Client: What surface does this nanobody design cover on slr1419, an uncharacterized SufE-like protein from Synechocystis?

The target is: MNRLSIIFPNLVMANATLPPNLAKIVERFQRHTDPKKRYEQLLWYGKKLEPMMEEGKIAANKVQGCVSQVYITADLEDGKVMYQGDSDAQLVKGLVALLIQGLNGLTPTEIVELTPDFIEATGLQVSLTPSRANGFYNIFKMMQTKAIAFQLGQSYGEG

The starting nanobody is: EVKLVESGGGLVQPGGSLRLSCAASGFTFSSYIMGWYRQTPGKQRDLVADIDTMGIANYGDSVKGRFTISRDNTKNTVYLQMNSLKPEDTAVYYCARFEVRGGRHYAYWGQGTQVTVSS

This is the structural model for those sequences.
């Protein structure tokens, strides 16, 4: 008897090389098809966001293209990138926290090699307004920009 | 048939207030992300406010603190309360319903309502 229920992965990871923490986050969001449950998960991530140091809330660390205020800092610790972030909007704190948990501890090269396809794989864009979805992409882009600076031997994020 | 009908626009003096309404029909209103955009002649449509299915709102920088978007799912209506109006707020205001196709948001637009802020 063929067990068809076992052989139908409805979701294929958009990036087959996703880092382990990011892959787990994407899988968690994919388990919930209910947009309200996805919102609850996002808010849960926001509650876990560690406070950002005030020294990092400067113009150089502000994410452009976001309608909310979002700050991202990055440090290089033993060859691994460690991000901090904050926002004035509760849901956006969730987006920041999601990305920090997914990307912290990766090398600059690992971060730079990511494509934004994992964002679509979360399914969050169905639950997010256009302005929030665009902001999500811009936060990720800024995190990559800071990683590129480390790859080039420059240091960002200490303010 | 999807319909979005805006109302409540008009001429108002600086410092005044207006309340826009968008009556929606032809779809399950509570399941859709909604928004208000505005357009002046020769410019692109700009975000004024959007609101998700859980009622969480976001605003453009120029209207934050002055405008409030809300929705009433029992009346299939989205509102825009506009306070402390300025001449810069003069525009055609469009109600929008959003949907996602291929990871991108697409908008279904209403016909728009004119708001004019002038002395």
């Amino acid at each position: 008897m063929n067990r068809l229920s076992i052989i139908f992965p409805n979701l294929v990871m958009a990036n087959a090389t996703l880092p382990p923490n990011l892959a787990k986050i994407v899988e968690r969001f994919q388990r919930h098809t209910d947009p309200k449950k996805r919102y609850e998960q996002l808010l849960w991530y926001g509650k876990k966001l560690e406070p950002m140091m005030e020294e990092g809330k400067i113009a150089a660390n502000k994410v452009q293209g976001c309608v909310s205020q979002v700050y991202i800092t990055a440090d290089l610790e033993d060859g691994k990138v460690m991000y901090q972030g904050d926002s004035d909007a509760q849901l956006v704190k969730g987006l920041v926290a999601l990305l920090i948990q997914g990307l912290n501890g990766l090398t600059p090269t690992e971060i730079v090699e990511l494509t934004p396809d994992f964002i679509e794989a979360t399914g969050l864009q169905v639950s997010l307004t256009p302005s929030r979805a665009n902001g999500f992409y811009n936060i990720f882009k800024m995190m990559q920009t800071k990683a590129i600076a480390f790859q080039l031997g420059q240091s960002y994020g200490e303010g | 048939e999807v319909k979005l009908v805006e109302s409540g626009g008009g001429l108002v003096q600086p410092g005044g207030s207006l309340r826009l309404s968008c009556a929606a029909s032809g779809f399950t209103f509570s399941s859709y992300i909604m928004g208000w955009y505005r357009q002046t002649p020769g410019k692109q449509r700009d975000l004024v406010a959007d609101i998700d299915t859980m009622g969480i709102a976001n605003y453009g920088d120029s209207v934050k603190g002055r405008f409030t978007i809300s929705r009433d799912n029992t009346k299939n209506t989205v509102y825009l309360q506009m306070n402390s109006l300025k001449p810069e707020d003069t525009a055609v205001y469009y109600c929008a319903r959003f949907e996602v196709r291929g990871g991108r948001h697409y908008a279904y637009w209403g016909q728009g309502t004119q708001v004019t802020v002038s002395s």

Consultant: The surface in question is mostly helical, with adjoining loops, and mixes charged, polar and hydrophobic side chains. Every structure and binding outcome here is a computer prediction, not a measurement. Residues are numbered sequentially along each chain, not by an antibody scheme. Each mutant is built on, and compared with, the best design so far, which I call the template.

Client: Is binding lost with H105Y, in CDR3?

Consultant: No, predicted binding stays equally poor. The starting nanobody has no reliable placement on the target, and exchanging histidine for the larger tyrosine doesn't supply one.

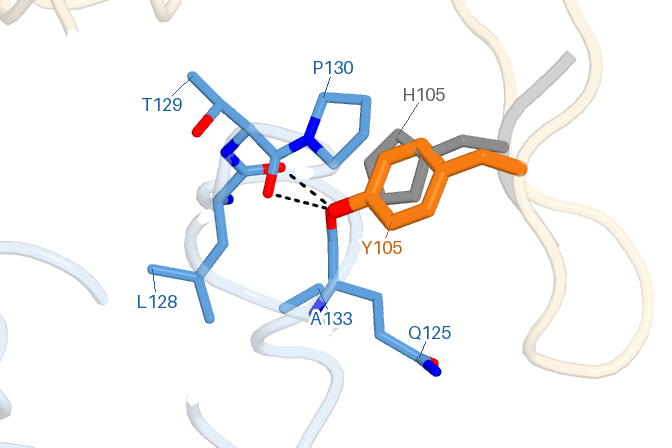
H105Y is shown near target Gln125, Thr129 and Pro130, with the old side chain gray, the new one orange and target residues blue. Each close-up shows one of several predicted models, with close polar atoms joined by dashes; the discussion ignores those that don't recur across predictions.

Client: Would you expect N58D+H105I to loosen the hold?

Consultant: No, the modelled hold is just as weak as before. An acid in CDR2 and a branched hydrophobic residue in CDR3 still leave the docking uncertain.

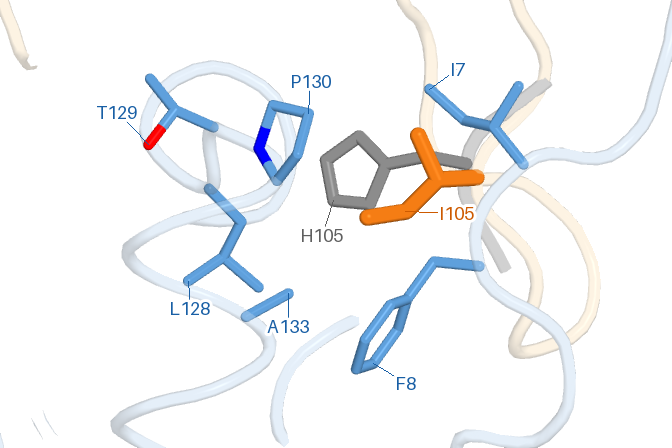
H105I is shown with target Ile7, Phe8 and Pro130.

Client: What verdict would you give D50S+N58H?

Consultant: Neutral; predicted binding is flat and still poor. CDR2 gives up a charge and gains an imidazole ring, but there are no trustworthy contacts to interpret.

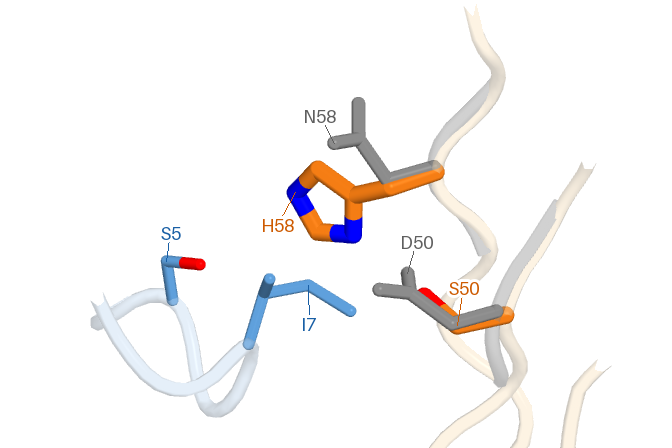
D50S+N58H is shown with target Ser5 and Ile7.

Client: In the model, does N58D+H105Y tighten or loosen the complex?

Consultant: Neither; it remains equally poor. Pairing the binder's Asp58 with tyrosine settles the binding mode no better than pairing it with isoleucine.

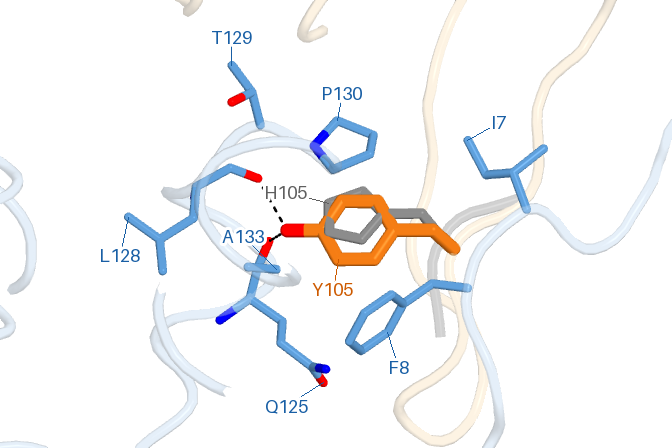
H105Y is shown with target Ile7, Phe8, Gln125 and Pro130.

Client: How would you classify the effect of I33A+I56L on binding?

Consultant: About unchanged in the prediction. Trimming a CDR1 side chain and reshaping a hydrophobic one in CDR2 yields no dependable placement. The starting design remains the template.

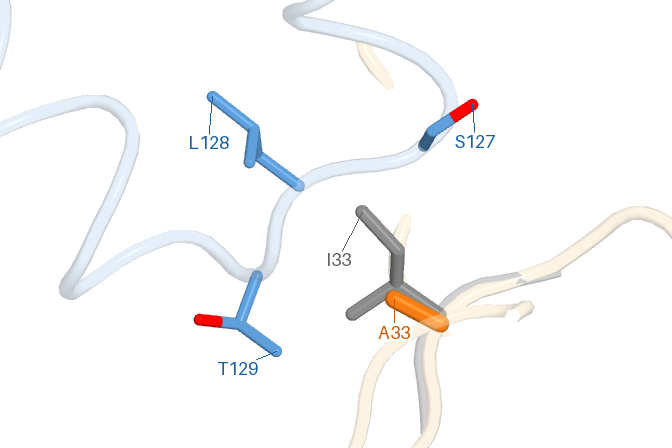
I33A is shown with target Ser127, Leu128 and Thr129.

Client: Is binding lost with I56D?

Consultant: No, there is a large predicted gain. The nanobody now has a defined position, in which its CDR2 Asp56 forms a salt bridge with target Arg132 and rests against target Leu91. Neither isoleucine nor leucine can offer arginine a complementary charge, so I infer that this pairing anchors the loop. This mutant becomes the template.

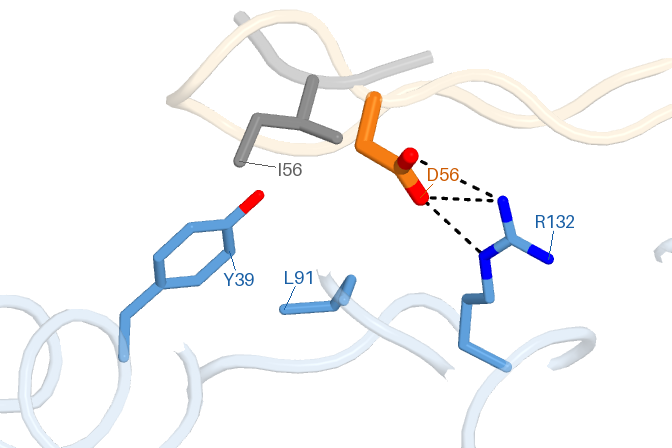
I56D is shown with target Tyr39, Leu91 and Arg132.

Client: Would you expect H105Y to loosen this template's hold?

Consultant: Yes, the modelled hold probably loosens. The binder's His105 hydrogen-bonds to the target backbone at Gln125 and Leu128 and lies against Gln125, Thr129 and Pro130. Tyrosine keeps all that, adds hydrogen bonds to the target backbone at Thr129 and Leu4, and reaches target Ile7 and Ala133. The richer contacts don't explain a decline. The template keeps histidine.

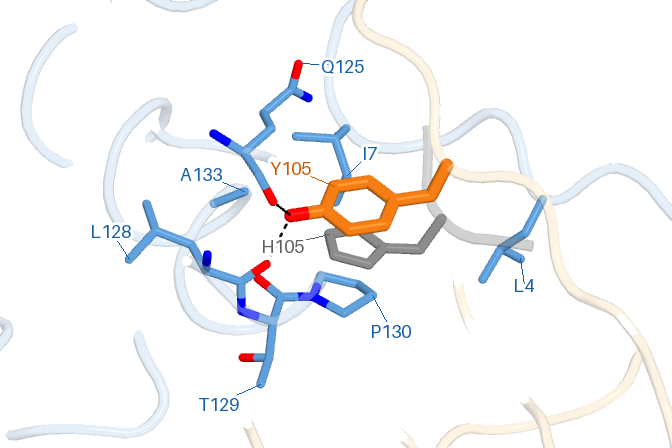
H105Y is shown with target Leu4, Ile7, Gln125 and Thr129.

Client: What is your verdict on S31D+I33V, both in CDR1?

Consultant: Favourable; predicted binding goes up. Binder position 31 makes no lasting contact as either serine or aspartate, while Val33 touches target Leu128 and Thr129 just as isoleucine does. The nanobody shifts on the target, so the smaller valine may let it seat better, but neither change can be credited alone. Both enter the template.

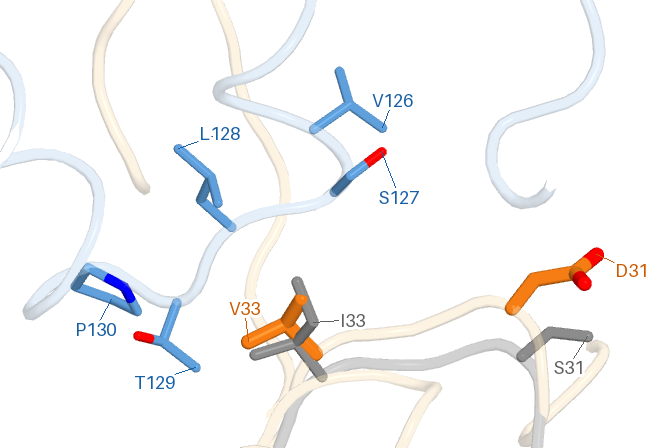
S31D+I33V is shown with target Ser127, Leu128 and Thr129.

Client: Does D56Y+N58I tighten or loosen the modelled complex?

Consultant: It loosens it greatly. The binder's Tyr56 leans on target Tyr39, abandoning Leu91 and the Arg132 salt bridge. In the template, the binder's Asn58 sits against target Val67, Ser131 and Arg132 and hydrogen-bonds to Thr129 and Arg132. Isoleucine stays in that area, but its side chain cannot make those bonds. The nanobody shifts, and its Asp50 loses a hydrogen bond to target Ser131. Stripping this polar network is the likely cost, and the mutant is dropped.

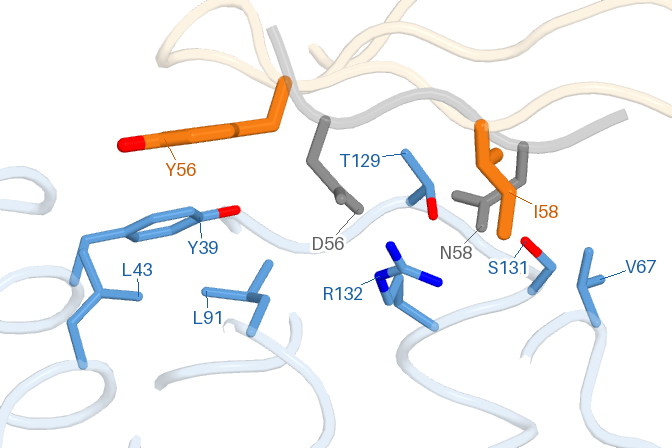
D56Y+N58I is shown with target Tyr39, Val67, Leu91 and Arg132.

Client: Is binding increased, decreased or unchanged with D56H?

Consultant: Sharply decreased, the model predicts. Like tyrosine, histidine ends up against target Tyr39, here with a hydrogen bond, and loses target Leu91 and Arg132 as the nanobody moves. This single change suggests that polarity alone is not enough at binder position 56, and that the negative charge matters. Asp56 stays.

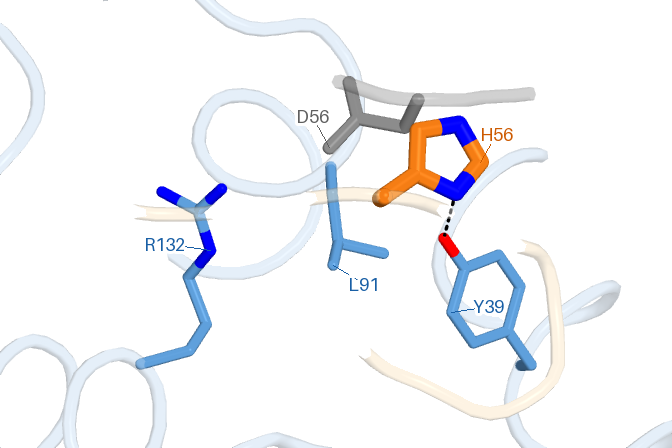
D56H is shown with target Tyr39, Leu91 and Arg132.

Client: Is binding lost with N58D on its own?

Consultant: Yes, predicted binding declines steeply. Aspartate still touches target Val67 and Ser131 and gains a salt bridge with Arg132, but the hydrogen bond to target Thr129 disappears, and the binder's Asp56 leaves target Leu91. Asparagine can both donate and accept hydrogen bonds, whereas a carboxylate only accepts. That may matter here, or two acids may compete for one arginine. The template keeps Asn58.

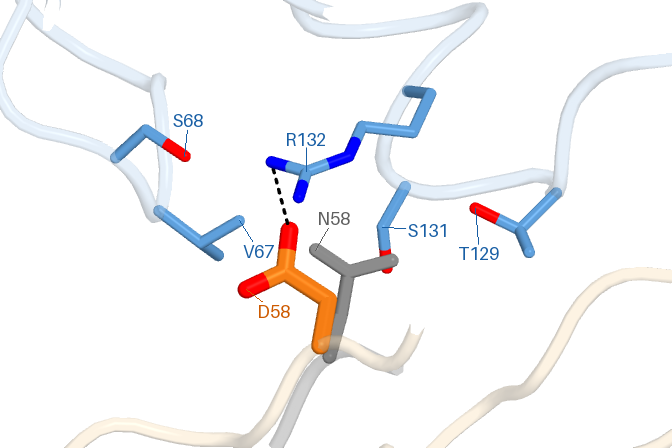
N58D is shown with target Val67, Thr129, Ser131 and Arg132.

Client: Would you expect M54E+H105F to loosen the hold?

Consultant: Yes, it loosens in the prediction. In CDR2, Glu54 lies against target Tyr39 as methionine does, but brings a charge to that contact. The binder's Phe105 touches target Leu4, Thr129, Pro130 and Ala133, yet has no polar group to keep histidine's bonds to the target backbone. Either change could be responsible, and neither is kept.

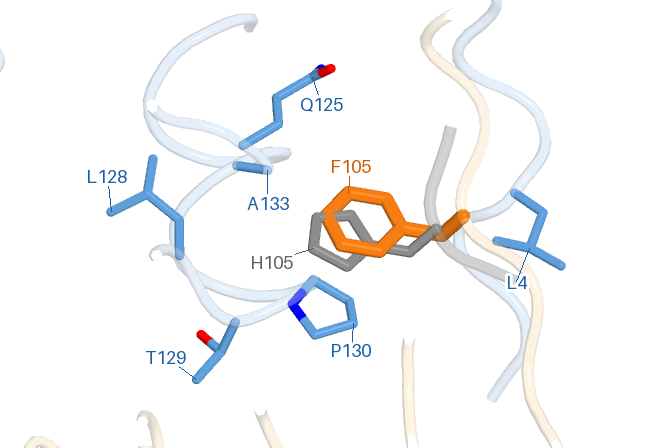
H105F is shown with target Leu4, Gln125, Leu128 and Pro130.

Client: What verdict would you give N58K?

Consultant: Strongly unfavourable; predicted binding falls a long way. The contacts of the binder's Asn58 give way to a complex with no reliable geometry at all. A long, positive side chain plausibly suits the space beside target Arg132 badly. Since aspartate also does poorly, the position seems to favour a compact, neutral amide, and the template retains it.

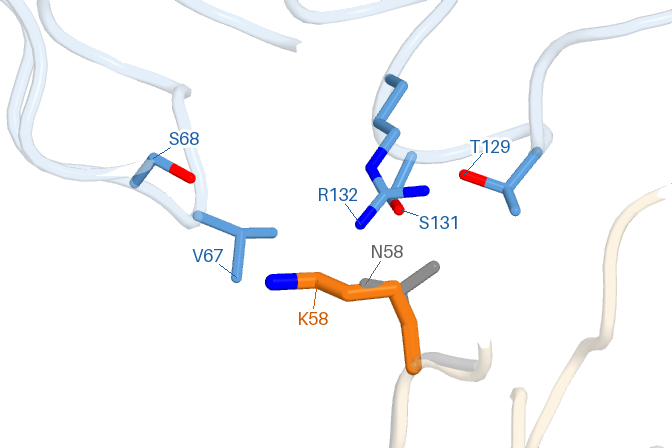
N58K is shown with target Val67, Ser131 and Arg132.

Client: On the present template, does H105Y tighten or loosen the complex?

Consultant: Neither; modelled binding is about the same. Tyrosine keeps histidine's bonds to the target backbone, adds one at Thr129, and reaches target Ile6, Phe8 and Ala133. Meanwhile the binder's Val100 loses touch with target Val126, so gains and losses may cancel. The template is unchanged.

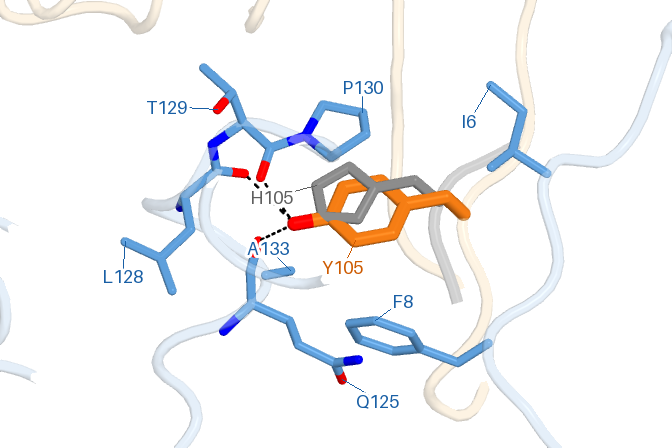
H105Y is shown with target Ile6, Phe8, Thr129 and Ala133.

Client: How would you classify T53I+H105Y?

Consultant: Predicted binding is increased. In CDR2, Thr53 has no persistent partner, whereas Ile53 nestles among target Pro35, Lys36, Tyr39 and Ser127. The binder's Tyr105 again bonds to the target backbone at Gln125, Leu128 and Thr129. Target Lys36 also gains a hydrogen bond with binder Ser30 and a salt bridge with binder Asp31, although binder Asp50 and Asn58 lose their hydrogen bonds to target Ser131 and Arg132, respectively.

Because H105Y alone is neutral on the same template, I infer that isoleucine makes the difference by filling a partly hydrophobic patch. Whether it needs the tyrosine alongside is untested. Both changes join the template.

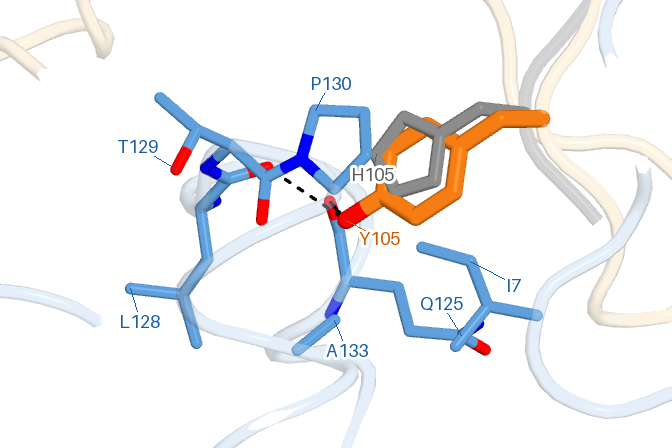
H105Y is shown with target Gln125, Leu128, Thr129 and Pro130.

Client: Is binding lost with R104K, in CDR3?

Consultant: No, it's predicted to be roughly preserved. The binder's Arg104 only grazes target Phe8, while lysine meets target Ser5 and hydrogen-bonds to it. Contacts with this N-terminal stretch of the target vary from mutant to mutant, so it may be flexible and offer little reward. The template keeps arginine.

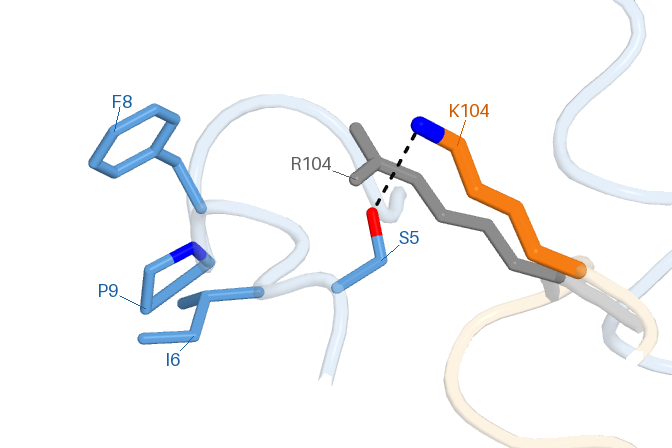
R104K is shown with target Ser5, Ile6, Phe8 and Pro9.

Client: Which design comes out best overall?

Consultant: The one carrying S31D+I33V+T53I+I56D+H105Y. Its predicted binding is far better than that of the starting nanobody, and its interface is modelled with confidence.

Its sequence is: EVKLVESGGGLVQPGGSLRLSCAASGFTFSDYVMGWYRQTPGKQRDLVADIDIMGDANYGDSVKGRFTISRDNTKNTVYLQMNSLKPEDTAVYYCARFEVRGGRYYAYWGQGTQVTVSS

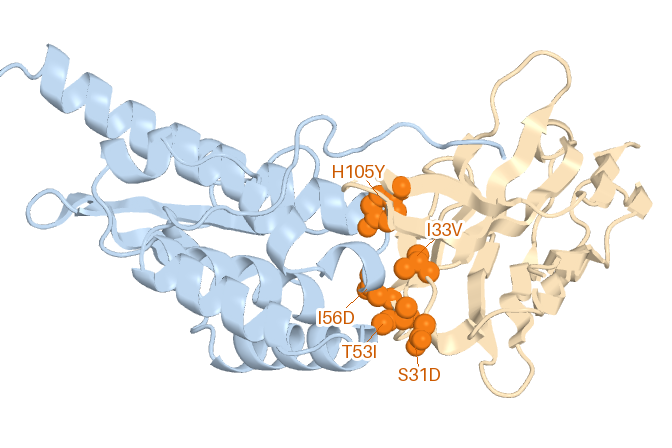
The whole final complex is shown with the target pale blue, the binder pale orange and the side chains that differ from the start as orange spheres.

Client: So what does this target want from a binder?

Consultant: Above all, the predictions favour a polar CDR2 facing target Arg132: aspartate at binder position 56 for the salt bridge, and asparagine at 58 to hydrogen-bond with target Thr129. They also favour a branched hydrophobic residue at binder position 53, against target Pro35 and Tyr39. In CDR1, Asp31 and Val33 help as a pair, ending up beside target Lys36 and the Ser127 to Thr129 stretch, respectively. At binder position 105, histidine or tyrosine can lie against target Pro130 while bonding to the nearby backbone, though tyrosine alone brings no predicted gain.

The predictions argue against ring side chains at binder position 56, either charge at 58, and the combination of Glu54 with Phe105. They also give little reason to chase the target's N-terminus, where extra contacts repeatedly appear without improving computed binding.